Mutations in an antibody Fv modelled against an Orbaceae acylphosphatase

The target, acylphosphatase from Orbaceae: MPTIQHSNTHSCIVMHIVGRVQGVGFRFFTYQKAKSLNLSGYVKNLDNGDVEIVACGKINQVEALIEWIKQGGPASANITHYSVKQIQLHEHYTSFNVKY

The starting Fv, with heavy (HC) and light (LC) chains each numbered sequentially: VH: QVQLVQSGAEVKKPGASVKVSCKASGYILGFEAISWVRQAPGQGIEWMGWILIYSGTTNYAQKVQGRVTMTTDRSTSTAYMDLRSLRSDDTAVYYCARGGFWYSVTGGITIDMDVWGQGTTVTVSS VL: DVVMTQSPLSLPVTLGQPASISCRSSQSLLNIYGNFDLNWFQQRPGQSPRRLIYKASNRDSGVPDRFSGSGSGTDFTLKISRVEAEDVGFYYCMQDLYEHKTFGGGTKVEIK

Modelled complex:
């Protein structure tokens, strides 16, 4: 019987989030969502008003984060654009943190 | 190191179809886009379309709309481009390319092309 | 679709000398950040294309610093400060602002 081959594969992405996304609790809600999905990495405000998310975990858990962003992320935020890029594992993240 | 390995050369008659594969190695393709372009002998590069691996969403160039289907198989990390009703002017080297994407709620989707396959020569002749 | 026009079509150069390639788009490539969604690709003989420059002026990973991009609006330039033998091949610009991507016709760089 075939298994879901990608659900157990570890992968990392970087997302760039654009819109009204700073000063609206975005990092806190992203932290909560990522923890609930057992993702590691970070969420960080960028100097230009955007937010950066690095997320590592099982493919299905990373997909759930992307879907959450696609559906608007935190209710208090207004996402107008986002990007997704898959990255090689070059840092060993053991938890998900808010970066300042 | 991510590599895209494409299927081998094809010789086809007019009216046939061809399906070119593009398999990722070094990573599991799951969250990015695959673009397809082609290059006729002695000519420049022509964009054919892209597919988002995550969602299966596609966008095709007008010139091939109706004749092309792009798909993915995430279990094998392979993308496919199926071109039907082949004509002699479809003779070209077909390339796949991979990259991240941007989504705009007010506009479309834009795709990077930063890793390229080696190319697949398709020859259409009677 | 956005038309991308390159010049020159053929560019013979002497090793160690600079080279410059122009690309003009039929519509502005200005994105929401105030940058321009113009890419440059290199295709060496017998090889697949390789991205050199993205967003008009950013070198891709592993691209030598002798390559630089500039421009704005509809007019863009790729420069090679000192041409090396390995730089022989075709160079293409591509717009990435609109969903239907379009390439320029290409510029052949060859050693004189």
């Amino acid at each position: 019987m075939p298994t879901i081959q990608h659900s157990n594969t570890h992968s990392c992405i970087v997302m760039h989030i654009v819109g009204r996304v700073q000063g609206v609790g975005f990092r806190f809600f992203t932290y909560q969502k990522a923890k609930s999905l057992n993702l590691s990495g970070y969420v960080k405000n960028l100097d230009n008003g955007d937010v950066e998310i690095v997320a590592c975990g099982k493919i299905n858990q990373v997909e759930a984060l992307i879907e959450w962003i696609k559906q608007g992320g935190p209710a208090s935020a207004n996402i107008t654009h986002y990007s997704v890029k898959q990255i090689q594992l070059h840092e060993h993240y053991t938890s998900f943190n808010v970066k300042y | 190191q991510v590599q895209l390995v494409q299927s081998g050369a094809e010789v086809k008659k007019p009216g046939a179809s061809v399906k070119v594969s593009c398999k990722a190695s070094g990573y599991i393709l799951g969250f990015e886009a695959i673009s397809w372009v082609r290059q006729a002998p002695g000519q420049g590069i022509e964009w054919m379309g892209w597919i988002l691996i995550y969602s299966g969403t596609t966008n095709y160039a007008q010139k091939v709309q109706g004749r092309v289907t792009m798909t993915t198989d995430r279990s094998t990390s392979t993308a496919y481009m199926d071109l039907r009703s082949l004509r002699s002017d479809d003779t070209a080297v077909y390339y796949c390319a991979r990259g991240g994407f941007w989504y705009s709620v007010t506009g479309g989707i834009t795709i990077d092309m930063d890793v390229w396959g080696q190319g697949t020569t398709v020859t259409v002749s009677s | 679709d956005v038309v991308m026009t390159q010049s020159p079509l053929s560019l013979p150069v002497t090793l160690g000398q600079p080279a410059s390639i122009s690309c003009r788009s039929s519509q502005s490539l200005l994105n929401i950040y105030g940058n321009f969604d113009l890419n440059w690709f290199q295709q060496r003989p017998g090889q697949s294309p390789r991205r050199l420059i993205y967003k008009a002026s950013n070198r891709d990973s592993g691209v030598p610093d002798r390559f630089s991009g500039s421009g704005s609006g509809t007019d863009f330039t790729l420069k090679i400060s000192r041409v090396e033998a390995e730089d022989v091949g075709f160079y293409y610009c591509m717009q990435d602002l609109y969903e239907h991507k379009t390439f320029g016709g290409g510029t052949k760089v060859e050693i004189k």

All structures and effects on binding described here were computed, and none was measured.

The first variant, HC F101Q+T110V+D112N in CDR-H3, was predicted to be severely damaging. HC F101 had rested against target Y82 and V84 and paired its backbone with V84, whereas the other two positions had no stable contact. Losing the aromatic ring was a plausible cause, but the mutations were not separated and the variant could not be placed reliably.

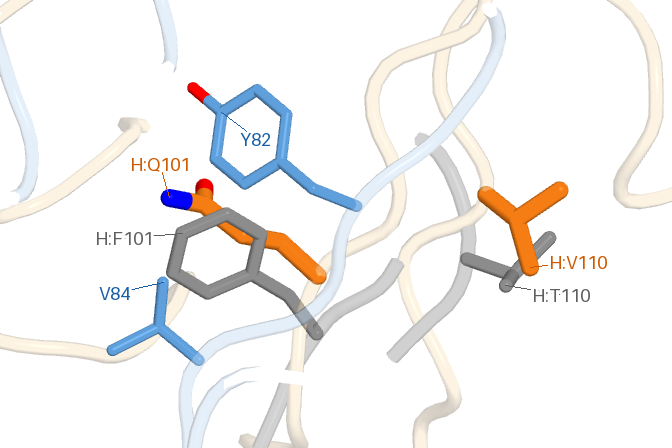
HC F101Q+T110V near target Y82 and V84, with old side chains gray, new ones orange and target residues blue. These views use one predicted model apiece and draw its polar contacts as dashes; the description keeps to bonds found in a majority of the models.

HC F31Y in CDR-H1 was strongly disfavored by the calculation. The phenylalanine had nestled among target I13, I59, V62 and I66, a hydrophobic patch formed by a strand and a helix. No dependable pose emerged with tyrosine, perhaps because its hydroxyl had neither room nor a hydrogen-bonding partner there.

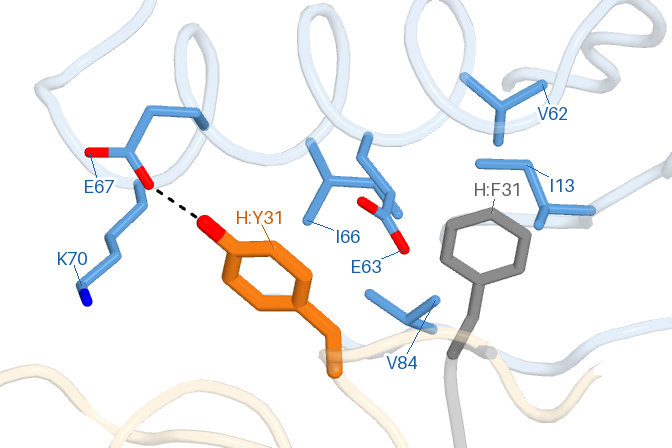
HC F31Y among target I13, V62, E63 and I66.

With HC E32Q+G100N, predicted binding was weaker. Glutamine at 32 still touched target Q86 but lost the glutamate's hydrogen bond to that backbone and its contact with target K85. Asparagine at 100 reached K85, which glycine had only grazed, while neighboring HC F101 and W102 lost some of their packing. Either mutation could have been responsible.

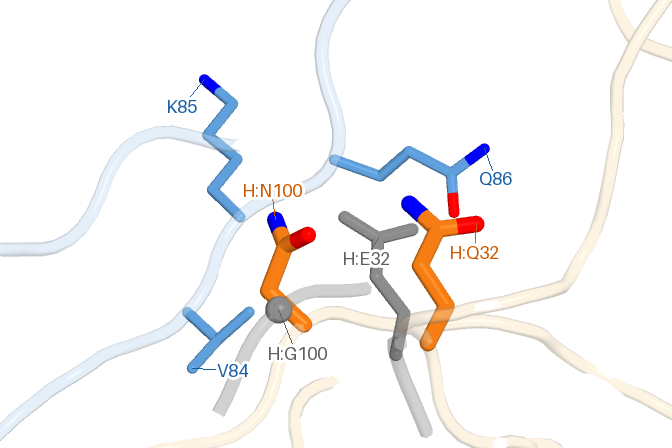
HC E32Q+G100N beside target V84, K85 and Q86.

HC L29N+Y103W with LC Y33W was expected to be a much weaker binder. Previously, HC L29 had brushed target Q86, HC Y103 had lain against target Y82, and LC Y33 had hydrogen-bonded to target H16 and D50. Tryptophan lacks the hydroxyl that probably made those bonds, but without a trustworthy pose the cause remained open.

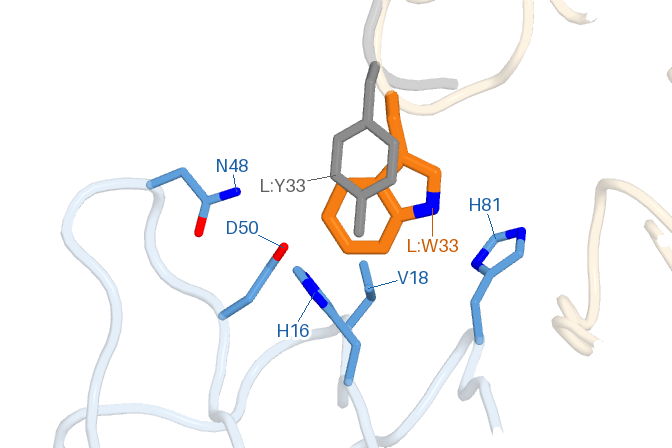
LC Y33W, laid onto the earlier design's pose, near target H16, V18 and D50.

The modelled interface deteriorated sharply with HC F101Q+W102Y, which yielded no reliable structure. These adjacent aromatics had together covered target H16, V18 and the strand from H81 to V84. Both variants containing HC F101Q had now fared badly, although neither tested it alone.

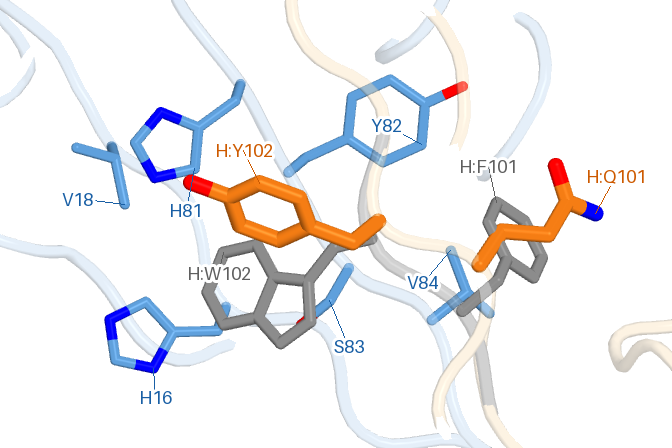
HC F101Q+W102Y against target H16, V18 and H81 to V84.

HC Y103W alone was predicted to be advantageous and became the best design so far. Tryptophan kept the backbone pairing and side-chain contact with target Y82, although LC Y33 lost its hydrogen bond to target H16. The larger ring may have covered Y82 better. The result suggested that the earlier triple variant had suffered from its other mutations.

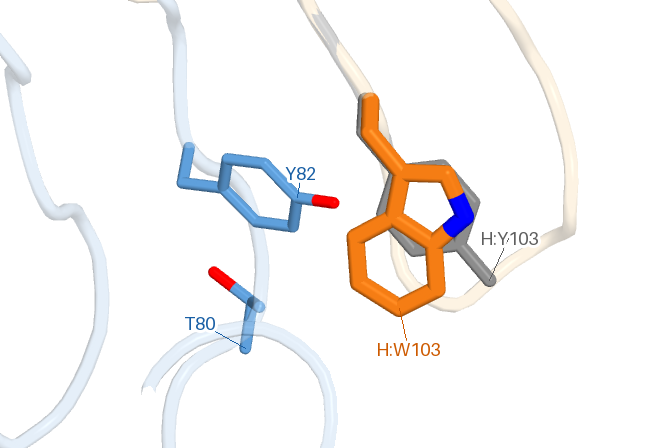
HC Y103W next to target T80 and Y82.

Adding HC G30T+I109Y improved the modelled interface again, and both mutations were carried forward. Threonine at 30 preserved the backbone hydrogen bond to target Q86 and added contact with I59. In CDR-H3, tyrosine at 109 hydrogen-bonded to target K70, where isoleucine had made no lasting contact. HC Y27 and I28 also gained packing. The benefit could not be apportioned between the two mutations.

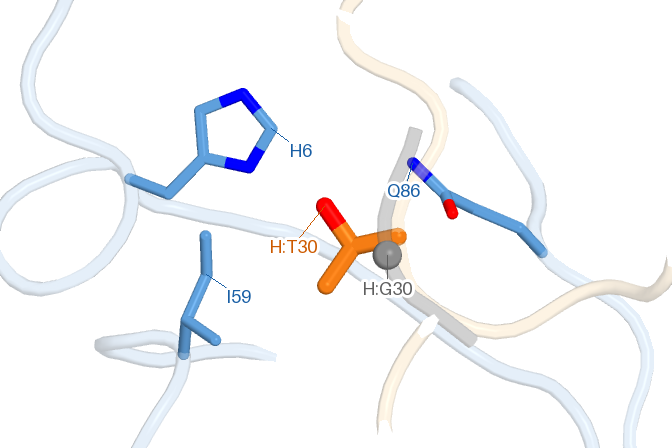
HC G30T near target H6, I59 and Q86.

HC F31L was expected to be a weaker binder than this new best design. Leucine retained target I13, V62 and E63 but lost I59, I66 and the backbone hydrogen bond to Q86. Together with the tyrosine result, this suggested a pocket that needed both the bulk of phenylalanine and its nonpolar tip.

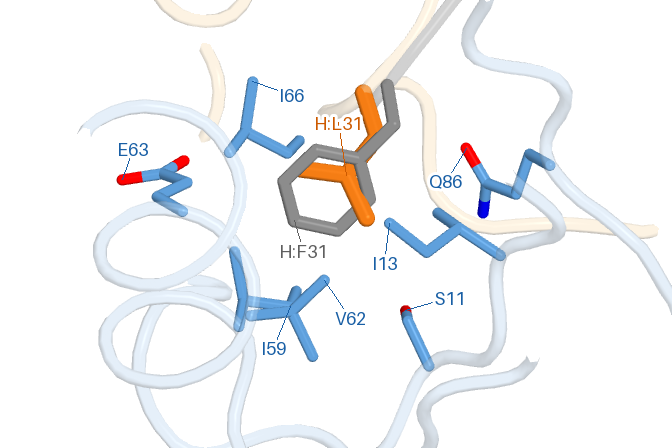
HC F31L among target I13, I59, V62, E63, I66 and Q86.

HC I28L in CDR-H1 was predicted to be tolerated, and was not retained. Leucine kept the contacts with target H6 and T9 and the backbone hydrogen bond to Q86. It also reached I59, with no evident benefit.

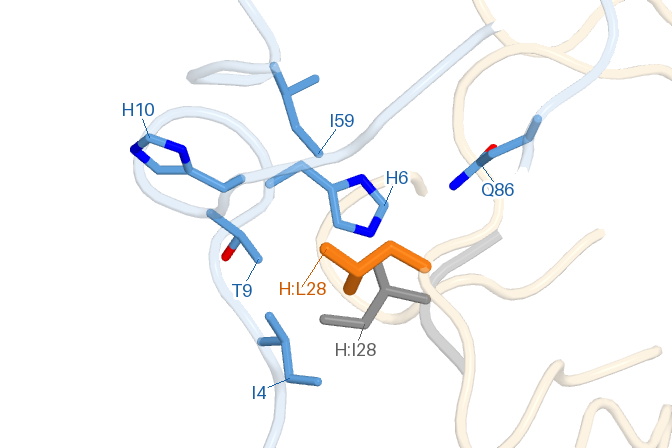
HC I28L near target H6, T9, I59 and Q86.

HC I28N likewise left predicted binding about the same and was set aside. Asparagine exchanged the packing against target H6 and T9 for contact and a hydrogen bond with N8. All three residues tried here bonded to target Q86 through their backbone, which may explain why the side chain mattered little.

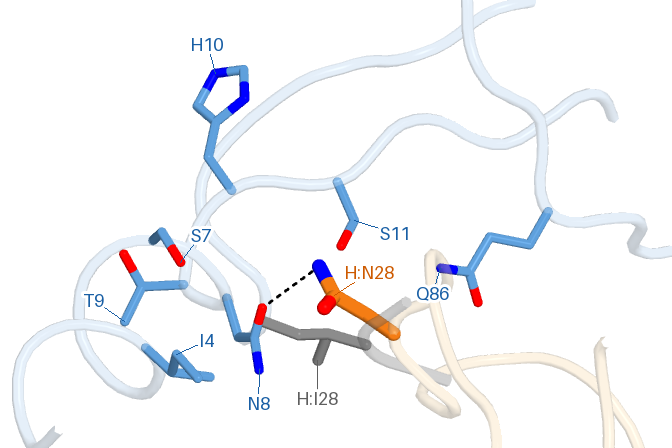
HC I28N near target N8, T9 and Q86.

LC Y33K in CDR-L1 was neither favored nor disfavored by the calculation, so tyrosine stayed. Lysine maintained the contact with target V18 and replaced the hydrogen bond to D50 with a salt bridge. The cost of desolvating the charges may have offset their attraction.

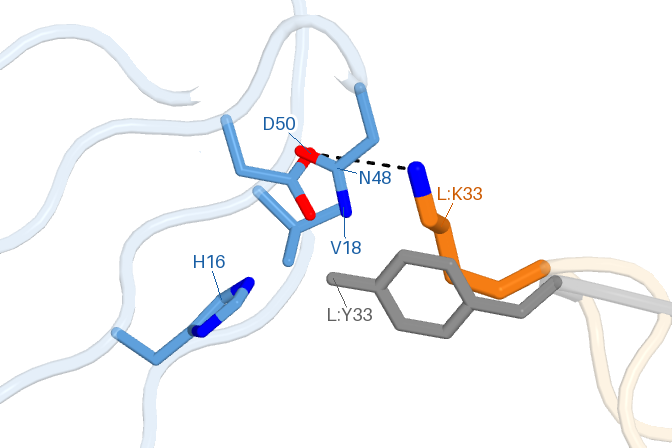
LC Y33K beside target V18 and D50.

Predicted binding was much weaker with HC W103M. Methionine still touched target Y82 and paired with its backbone, and the only contact lost was a distant one, between HC I28 and target H6. The contacts did not explain so large an effect, though a flexible chain may substitute poorly for a flat aromatic ring.

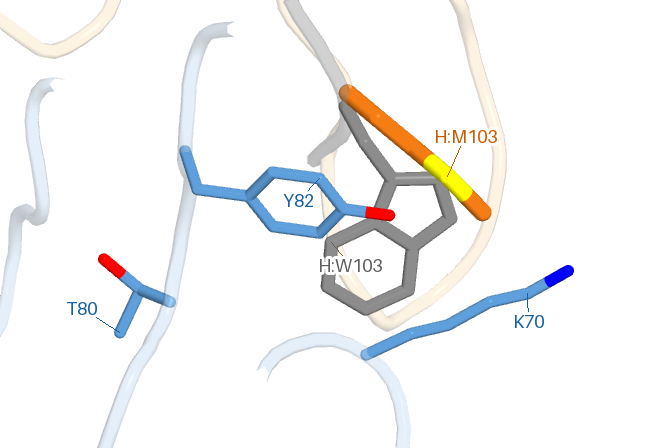
HC W103M near target K70, T80 and Y82.

HC W102Y, this time alone, was predicted to be highly damaging. Tryptophan had spanned target H16, V18, H81, Y82 and S83, whereas tyrosine reached only H81 and S83. LC Y33 also lost its hydrogen bond to target D50. Aromatic character alone was apparently insufficient to cover this surface.

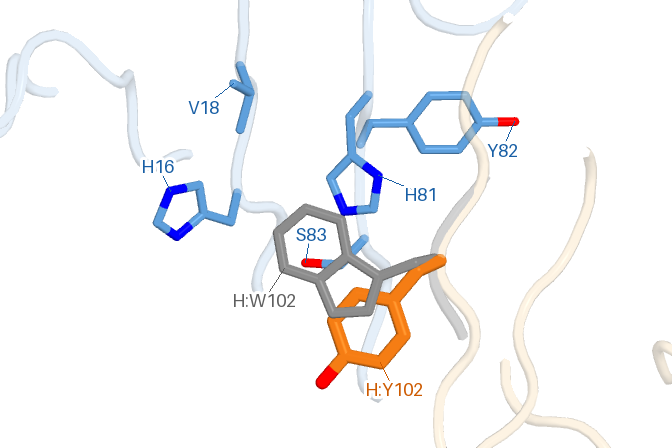
HC W102Y against target H16, V18, H81, Y82 and S83.

HC E32S+Y54H+V105D was predicted to be tolerated and did not replace the best design so far. Serine at 32 gave up the hydrogen bond to target Q86, and histidine at 54, in CDR-H2, scarcely reached target E63, which tyrosine had leaned against. Aspartate at 105 kept valine's packing and backbone pairing with target T80. These positions seemed permissive, although opposing effects could have cancelled.

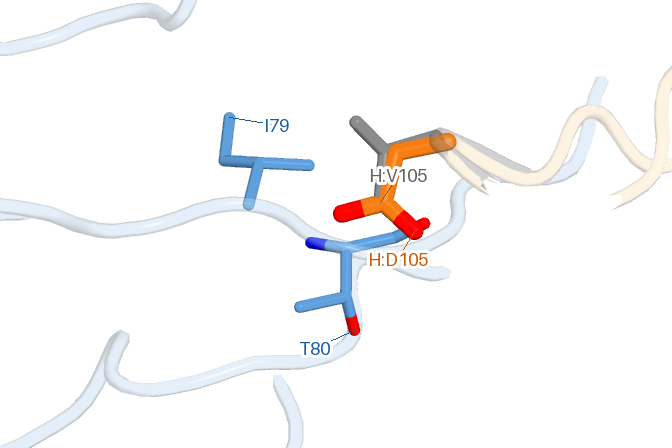
HC V105D beside target I79 and T80.

HC E32L+W102S+S104H was disfavored by the calculation. Leucine at 32 lost the hydrogen bond to target Q86, serine at 102 lost target H16, V18 and Y82, and histidine at 104 touched target H81 as serine had. The pose shifted, and the salt bridge from HC D114 to target K85 disappeared. Removing the tryptophan probably contributed, though the contacts did not show why this variant suffered less than HC W102Y.

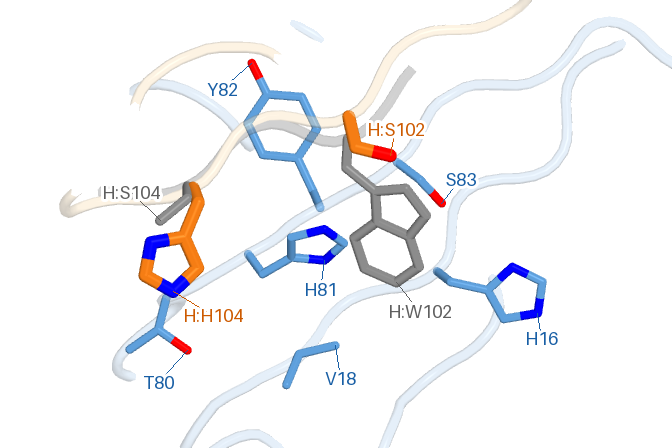
HC W102S+S104H near target H16, V18, H81, Y82 and S83.

With HC S55N+G100D+W103Y, predicted binding was stronger, and all three mutations were kept. Aspartate at 100 formed a salt bridge with target K85, which glycine had hardly touched. The restored tyrosine at 103 met target K70 as well as Y82, and asparagine at 55 in CDR-H2 made a faint new contact with target E67. HC E32 lost its hold on target Q86. Charge pairing was a plausible source of the gain, given that neutral asparagine at 100 had appeared in a disfavored variant, but neither was tested alone.

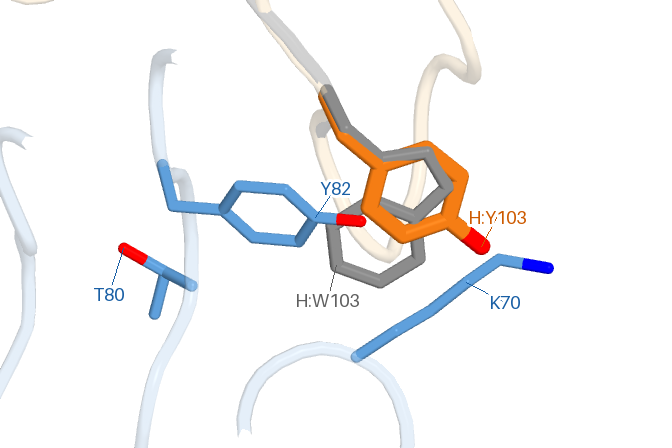
HC W103Y near target K70, T80 and Y82.

This variant was the best overall and was expected to be a much stronger binder than the starting Fv, with a confidently modelled interface. Its net mutations were HC G30T+S55N+G100D+I109Y.

The final sequence: VH: QVQLVQSGAEVKKPGASVKVSCKASGYILTFEAISWVRQAPGQGIEWMGWILIYNGTTNYAQKVQGRVTMTTDRSTSTAYMDLRSLRSDDTAVYYCARGDFWYSVTGGYTIDMDVWGQGTTVTVSS VL: DVVMTQSPLSLPVTLGQPASISCRSSQSLLNIYGNFDLNWFQQRPGQSPRRLIYKASNRDSGVPDRFSGSGSGTDFTLKISRVEAEDVGFYYCMQDLYEHKTFGGGTKVEIK

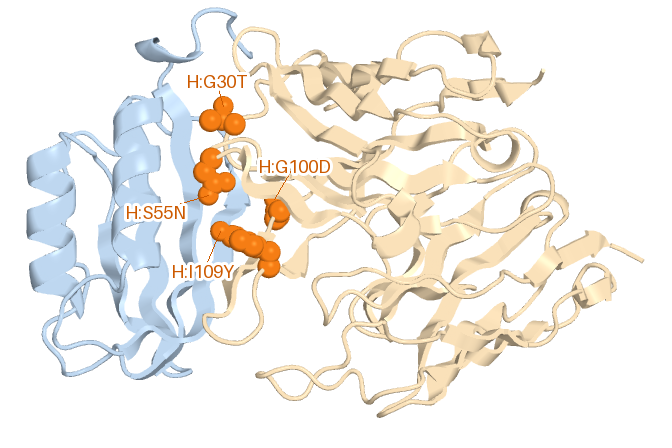
The final complex, with the target pale blue, the binder pale orange and side chains that differ from the start as orange spheres.

For this target, the predictions favor a binder that follows the strand from T80 to Q86 with backbone hydrogen bonds, made by HC 101, 103 and 105 to target V84, Y82 and T80, and by CDR-H1 to Q86. The clearest side-chain preferences were phenylalanine at HC 31, filling the patch around target I13, I59, V62 and I66, tryptophan at HC 102, lying over the strand, and tryptophan or tyrosine at HC 103, against target Y82. Phenylalanine at HC 101, aspartate at HC 100 opposite target K85, threonine at HC 30 and tyrosine at HC 109 were also favored, but only on evidence from combined mutations.

HC 28 accepted aliphatic or polar residues, and LC 33 accepted tyrosine or lysine as a partner for target D50. The predictions argue against adding a hydroxyl or reducing bulk at HC 31, shrinking HC 102, or replacing the ring at HC 103 with methionine. Seemingly conservative exchanges at these aromatic positions produced some of the largest computed losses.